# Nanobody substitutions against a Bacteroidota PIN domain-containing protein

Target, a PIN domain-containing protein from Bacteroidota: MAFKVFCDANFLLDLTLKRAAFSDVSIVMQAAINRDIEACTTPAILHIASYFLAKAHNSATAKAIIRALLNDVTIIDCSHATAVVAVNSAITDVEDALQYYSALAHNVDYFISGDAGLKKVALPQLPVLTAKALLPLLP

Starting nanobody, numbered sequentially along its chain: QVQLVESGGGLVQPGRSLRLSCAASGYTIRYSYLAWYRQAPGKQRELVASIFFFGITDYADSVKGRFTISRDNGKNTVYLQMNSLKPEDTAVYYCNVQVHGYWGQGTQVTVSS

Computed backbone of the complex, before any changes:
């Protein structure tokens, strides 16, 4: 059974702007293209990513990049109930809380992030891993 | 299994053109950093042209204005259009996917009278 991963804004930007983790995130994305794993994110993450992509290039290019990503990355939502749980959690950063609990509510298996603070408070059923740490777990 | 297969090389006279192709199989190039390298006899392999995710390109000074790298994600193929060829362009040309270290077997380009 293919496991499901959550891609945060840094994951997407490392991939699309060829940042320091590009090689690791590219391998993860190849697994998603091959359907060996399922990759997902939220509209809030796409919004953040599109802002930085438009800043690096222009709005038309950012839109084209997002269109390409949506071939391989699905969108999950954040319900009101999920948002209430998130803001009452141990995760101090509201953005991190909303993304983490949205991923949890959609049965995501791994949350891909380099945020040590988030990793420290992560629940056992949704571990937080860097893209590099995820590589040995790929099918 | 990942394979990169170059084609389009040959013997041509100076001033003529060639178009090299590199077809990828077992690997989808959509999010890749792709490059053409060349190696002349007795010389080190050198970067000729690179193309990133969106068609952002870079070229060696020696080929600027004469060579054009492009990609067709639908055909999973990268191209090198080589115009105004010079004897100095004689080399084996290699296709490369840098993030994964995949290389083609090379295609010979010979430019001579």

All structures and binding effects here are computed estimates that only experiments could confirm.

## CDR1 and CDR2 at the target's Lys18 and Ile65

The first step changed the binder's Tyr33 to Gly, and the variant was predicted to bind far more weakly than the starting design. This CDR1 tyrosine had rested against the target's Lys18 and Phe22. Glycine removed the side chain and probably loosened the backbone, and no reliable binding pose emerged.

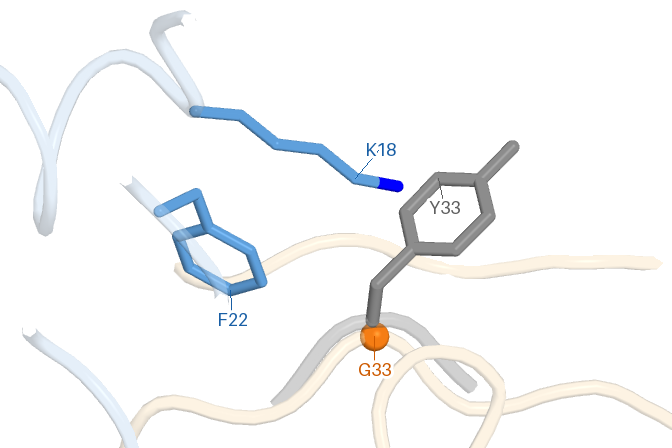
Tyr33 to Gly near the target's Lys18 and Phe22, with the old side chain in gray, the new residue in orange and target residues in blue. Each close-up shows one of several predicted models, with close polar atoms joined by dashes; the text goes by what most predictions agree on, which may be fewer bonds.

Phe54 to Thr, in the binder's CDR2, left predicted binding about as it was. Phenylalanine had touched the target's Ala64 and Ile65, while threonine kept only Ile65, and the binder's Phe52 lost the target's Leu17. Threonine's methyl group may have supplied enough nonpolar surface, but the substitution was not kept.

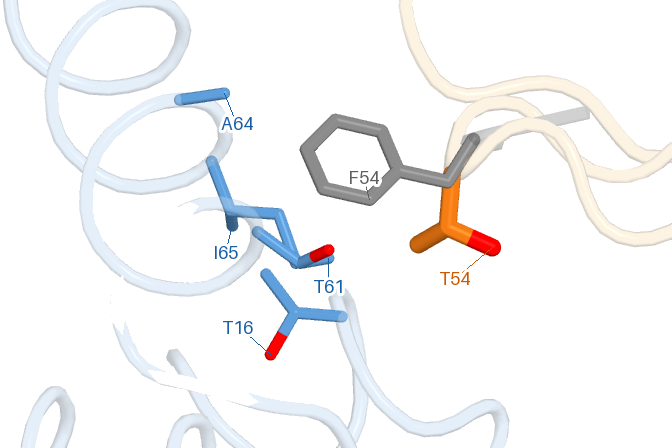
Phe54 to Thr, with the target's Thr16, Thr61, Ala64 and Ile65.

For the binder's neighboring Phe53 to Lys, the computed verdict was a severely impaired binder. The ring had lain against the target's Thr16 and Ile65, and the lysine variant could not be placed with confidence. A charged group was probably costly to bury on this largely nonpolar patch.

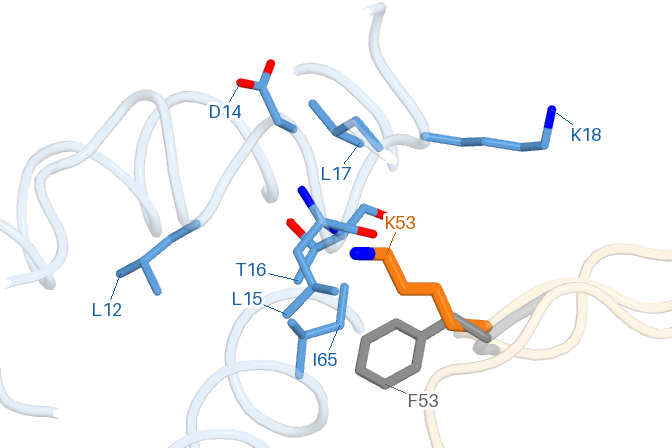
Phe53 to Lys, laid onto the earlier pose, with target residues including Thr16, Lys18 and Ile65.

With Tyr33 to Trp, the binder was predicted to hold the target more tightly. Tryptophan kept the contact with the target's Lys18 but not Phe22 in this model, and the binder's Phe52 lost the target's Leu17. The contacts therefore did not explain the gain, although a broader ring may cover lysine's hydrocarbon stem better. The Trp33 variant became the best design so far.

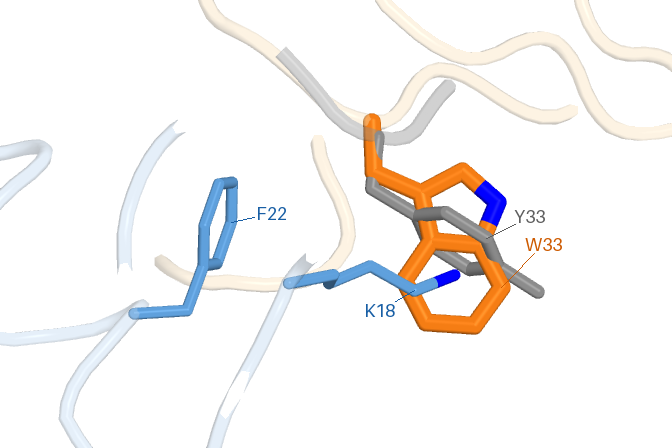
Tyr33 to Trp beside the target's Lys18 and Phe22.

## CDR1 at the target's Gln30

When the binder's Tyr27 to Asn was modeled, the complex was greatly destabilized relative to the best design so far. Tyrosine had lain against Gln30, on a target helix. Asparagine can hydrogen-bond with glutamine in principle, but it offers much less packing surface, and the model found no convincing arrangement.

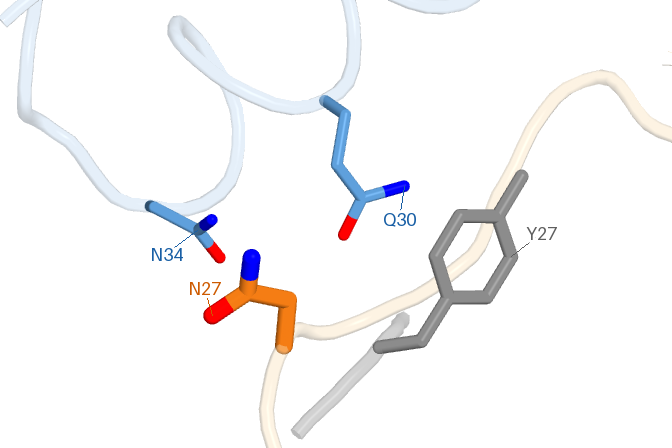
Tyr27 to Asn, laid onto the earlier pose, near the target's Gln30 and Asn34.

The next step changed the same Tyr27 to Glu, and predicted binding fell sharply. Again the position of the binder was uncertain. As neither a neutral amide nor a longer, charged side chain replaced the ring against the target's Gln30, the missing aromatic face seemed a likelier cause than charge alone.

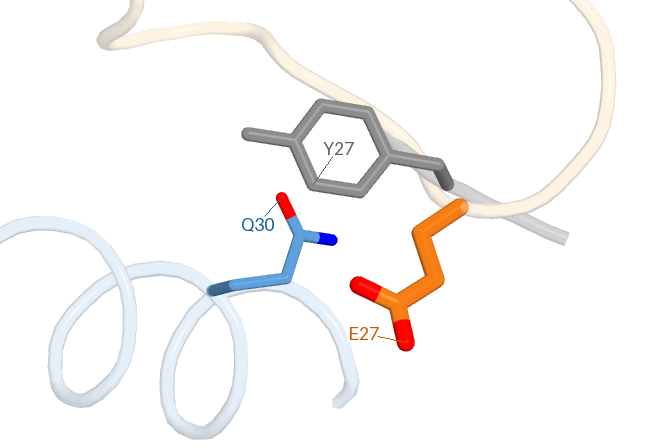
Tyr27 to Glu near the target's Gln30.

The Tyr27 to Trp variant was expected to bind far more strongly than the best design so far. Tryptophan still lay on the target's Gln30, presumably offering its amide a wider flat surface. Elsewhere, the binder's Phe52 regained the target's Leu17, and His100 in CDR3 gained contact with the target's Phe22 and a hydrogen bond to its Ser23 backbone. The larger ring may thus have seated the whole binder better. Trp27 joined Trp33 in the design carried forward.

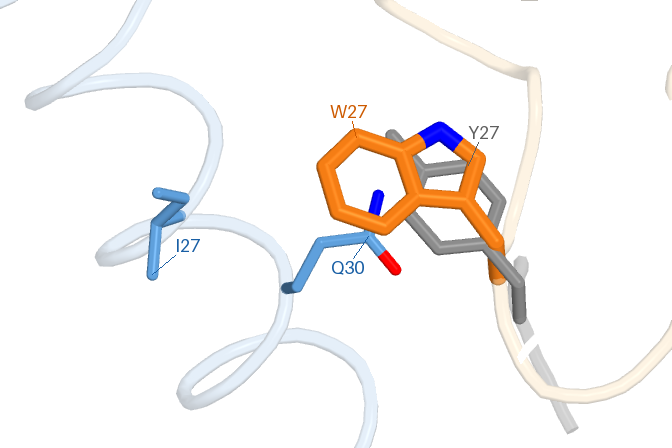
Tyr27 to Trp, with the target's Ile27 and Gln30.

## CDR1 and CDR2 around the target's Ala68 and Asp72

Arg30 to His, in the binder's CDR1, weakened predicted binding. Arginine had formed a salt bridge with the target's Asp72, whereas histidine only grazed the target's Ile33, and the binder's Phe52 slipped off Leu17. Histidine is shorter and mostly uncharged at neutral pH, which likely cost the pairing. Arg30 stayed.

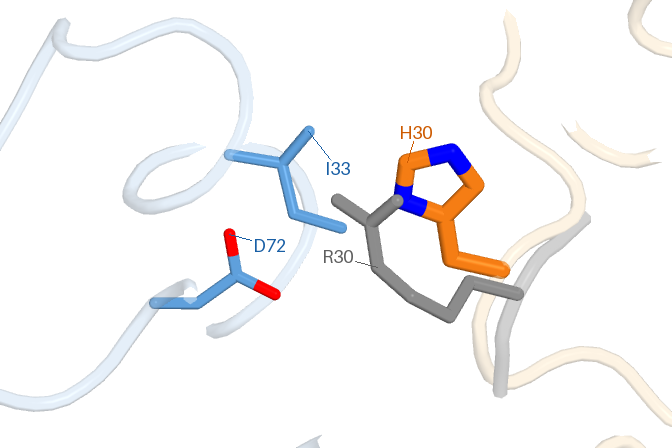
Arg30 to His, with the target's Ile33 and Asp72.

For the binder's Phe53 to Asn, the computed result was an impaired binder. Asparagine gave up the target's Thr16 and Ile65 and merely brushed Ala68. The adjacent binder residue, Phe52, also lost the target's Leu17, Lys18 and Phe22. Together with the lysine result, this suggested that a hydrophobic residue at 53 helped hold CDR2 in place.

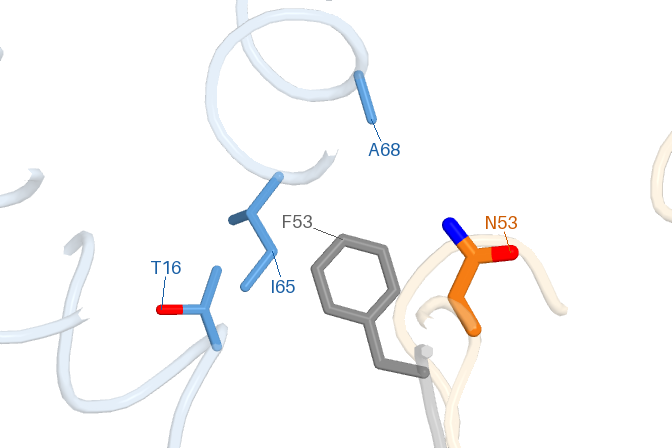
Phe53 to Asn among the target's Thr16, Ile65 and Ala68.

With Tyr31 to Phe, the binder appeared in the model to bind less tightly. Tyrosine had nestled among the target's Leu15, Met29, Ile33, Leu69 and Asp72, hydrogen-bonding to Asp72 and the Ala68 backbone. Phenylalanine kept the hydrophobic contacts and touched Ala68, but made neither bond. Elsewhere, the binder's His100 reached the target's Ser26, and Phe52 lost Leu17. The hydroxyl probably mattered because it satisfied polar groups in an otherwise greasy pocket, and Tyr31 was retained.

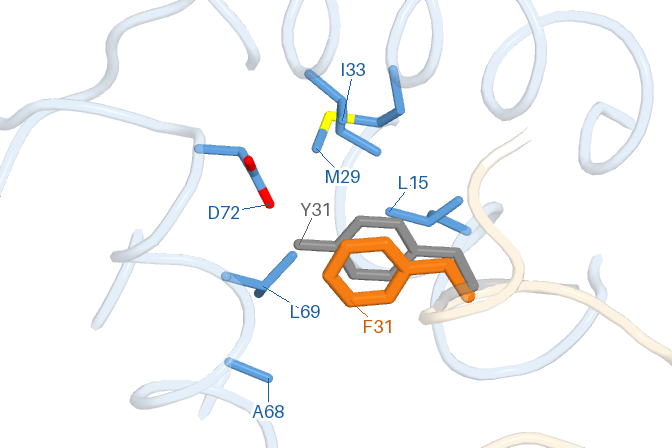
Tyr31 to Phe among the target's Leu15, Met29, Ile33, Ala68, Leu69 and Asp72.

## The target's His57 and the helix from Phe22 to Ile33

When Ile56 to Pro was modeled in the binder's CDR2, the complex was essentially unaffected. Isoleucine had by then only skimmed the target's His57, and proline made no lasting contact. There was apparently little to lose at this edge, and the substitution was not adopted.

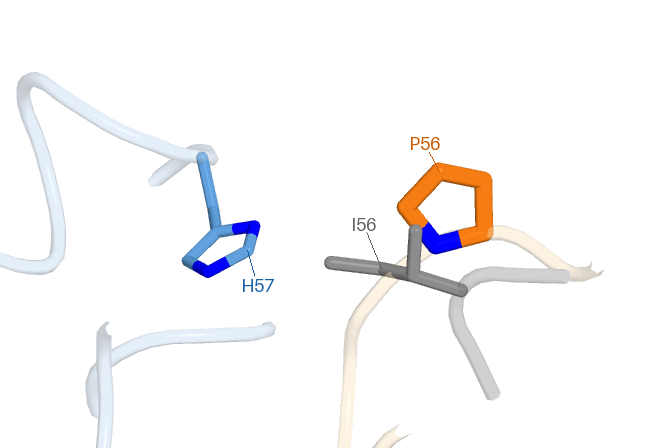
Ile56 to Pro near the target's His57.

With His100 to Tyr, in the binder's CDR3, predicted binding dropped steeply. Histidine had touched the target's Phe22, Ser23 and Ile27 and hydrogen-bonded to the Ser23 backbone. Tyrosine kept contact with Ser23 and bonded to Ser26, but lost the rest. The binder's Trp27 also gained the target's Ser26, while its Val99 lost Ser23. The longer ring seemed to fit the helix poorly, and its new hydrogen bond did not compensate. His100 stayed.

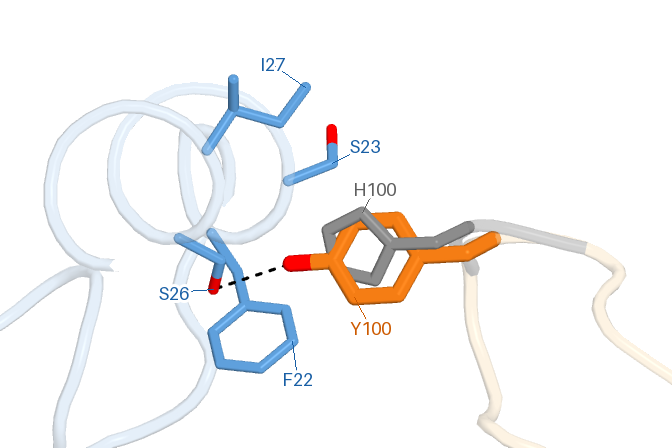
His100 to Tyr, with the target's Phe22, Ser23, Ser26 and Ile27.

The Thr28 to Leu variant, in the binder's CDR1, was expected to bind more weakly than the best design so far. Both residues touched the target's Ile33 and hydrogen-bonded through their backbone to its Gln30. The only contact lost was between the binder's His100 and the target's Ile27, so the cause remained unclear. Thr28 was kept.

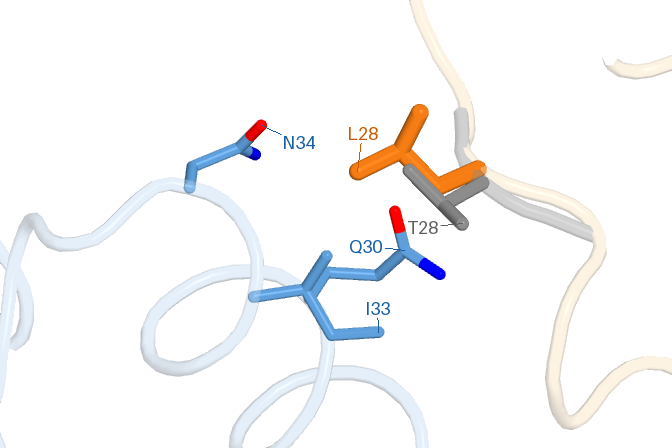
Thr28 to Leu near the target's Gln30, Ile33 and Asn34.

## CDR2 and CDR1 at the target's Thr16, Ile65 and Ile33

Phe52 to His, in the binder's CDR2, left predicted binding roughly unchanged. Phenylalanine had touched the target's Thr16, Leu17, Lys18 and Phe22, yet histidine held none of them steadily. Other binder residues may have compensated: Trp33 reached the target's Thr16, Val99 its Lys18 and Trp27 its Ile27, although His100 lost Ile27. The substitution was not carried forward.

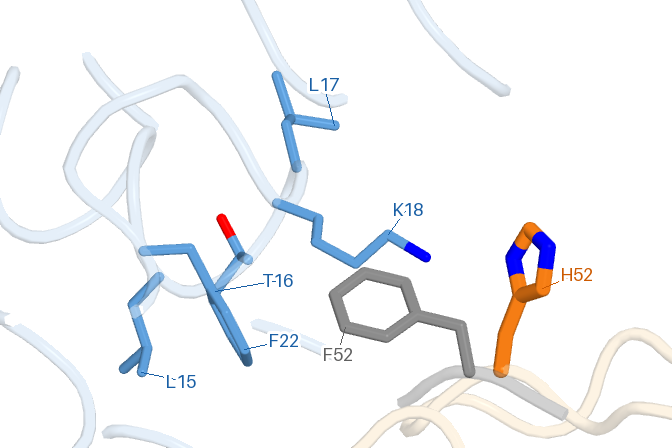
Phe52 to His beside the target's Leu15, Thr16, Leu17, Lys18 and Phe22.

For the same Phe52 to Glu, the computed verdict was a roughly equivalent binder. Glutamate made no persistent contact, even with the target's oppositely charged Lys18. The binder's Trp33 and Trp27 again picked up the target's Thr16 and Ile27, respectively, and its Phe54 traded the target's Ala64 for His57. Phe52 stayed, but it seemed less important than its broad contact had implied.

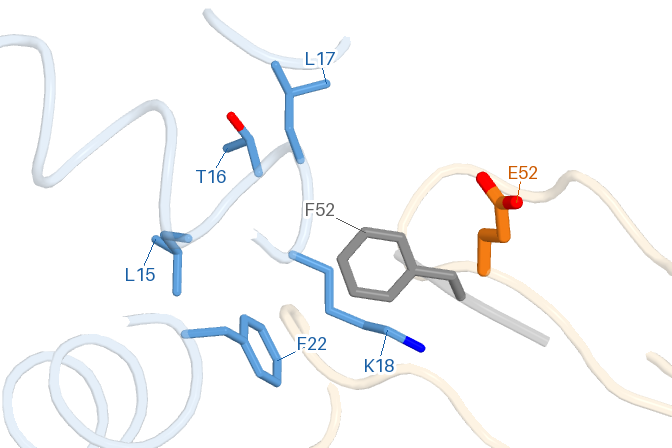
Phe52 to Glu beside the target's Leu15, Thr16, Leu17, Lys18 and Phe22.

With Phe54 to Asn, the binder was predicted to hold the target less tightly. The ring had covered the target's Ala64, Ile65 and Ala68, and asparagine exchanged all this for a hydrogen bond to the target's His57. Threonine, tolerated in an earlier design, had kept Ile65, so some nonpolar contact there seemed to matter more than a ring as such. Phe54 was retained.

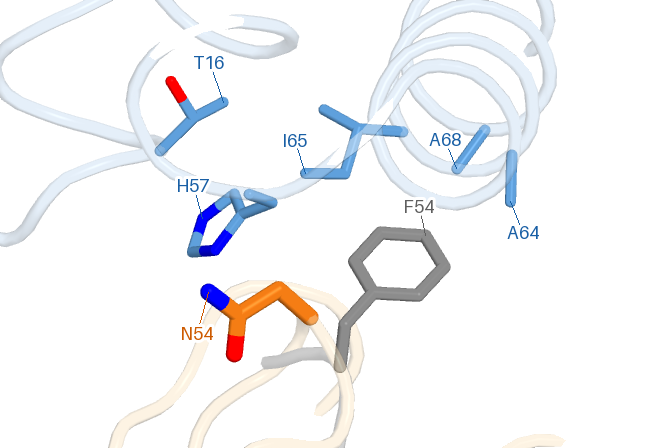
Phe54 to Asn, with the target's Thr16, His57, Ala64, Ile65 and Ala68.

When the binder's Thr28 to Gln was modeled, the complex was about as stable as before. The backbone bond to the target's Gln30 and the contact with Ile33 persisted, while the binder's His100 lost the target's Ile27. Leucine had produced the same pattern, so the contacts did not explain their different outcomes. This position may simply prefer a polar side chain. Thr28 remained.

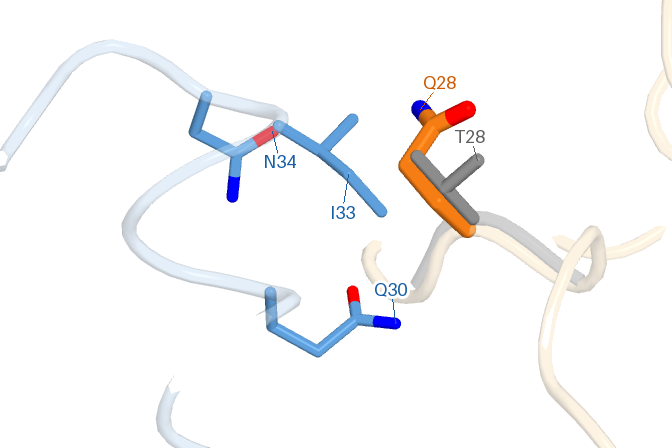
Thr28 to Gln near the target's Gln30, Ile33 and Asn34.

## The complex and the target's preferences

The best design overall carried Tyr27 to Trp and Tyr33 to Trp. It was predicted to bind far better than the start, with a confidently modeled interface in which the binder's Trp33 touched both Lys18 and Phe22 of the target.

Final nanobody: QVQLVESGGGLVQPGRSLRLSCAASGWTIRYSWLAWYRQAPGKQRELVASIFFFGITDYADSVKGRFTISRDNGKNTVYLQMNSLKPEDTAVYYCNVQVHGYWGQGTQVTVSS

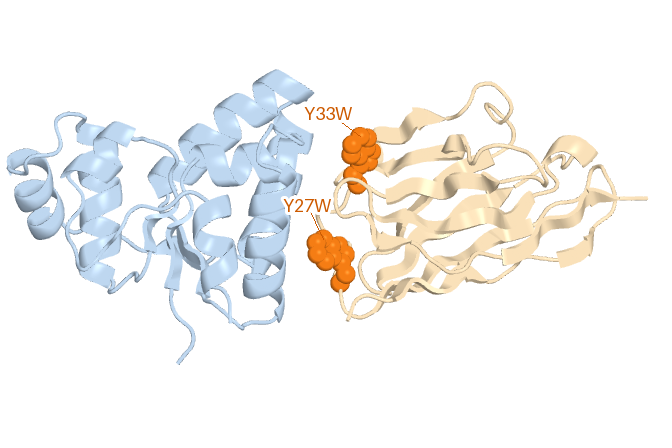
The final complex, with the target in pale blue, the binder in pale orange and the substituted side chains as orange spheres.

The predictions favored large aromatic side chains at binder positions 27 and 33, against the target's Gln30 and Lys18, with tryptophan the best tried at each. They favored the binder's Tyr31 for filling a hydrophobic pocket while hydrogen-bonding to the target's Asp72 and Ala68 backbone, and its Arg30 for pairing with Asp72. Near the target's Ile65, they favored a hydrophobic ring at binder position 53 and at least some nonpolar surface at 54. The binder's His100 suited the helix around the target's Ser23 much better than tyrosine did.

Binder positions 52 and 56 tolerated the substitutions tried, and 28 accepted glutamine but not leucine. The predictions argued against glycine at 33, against replacing the rings at 27 or 53 with polar or charged groups, and against giving up established packing for a new hydrogen bond at 54 or 100.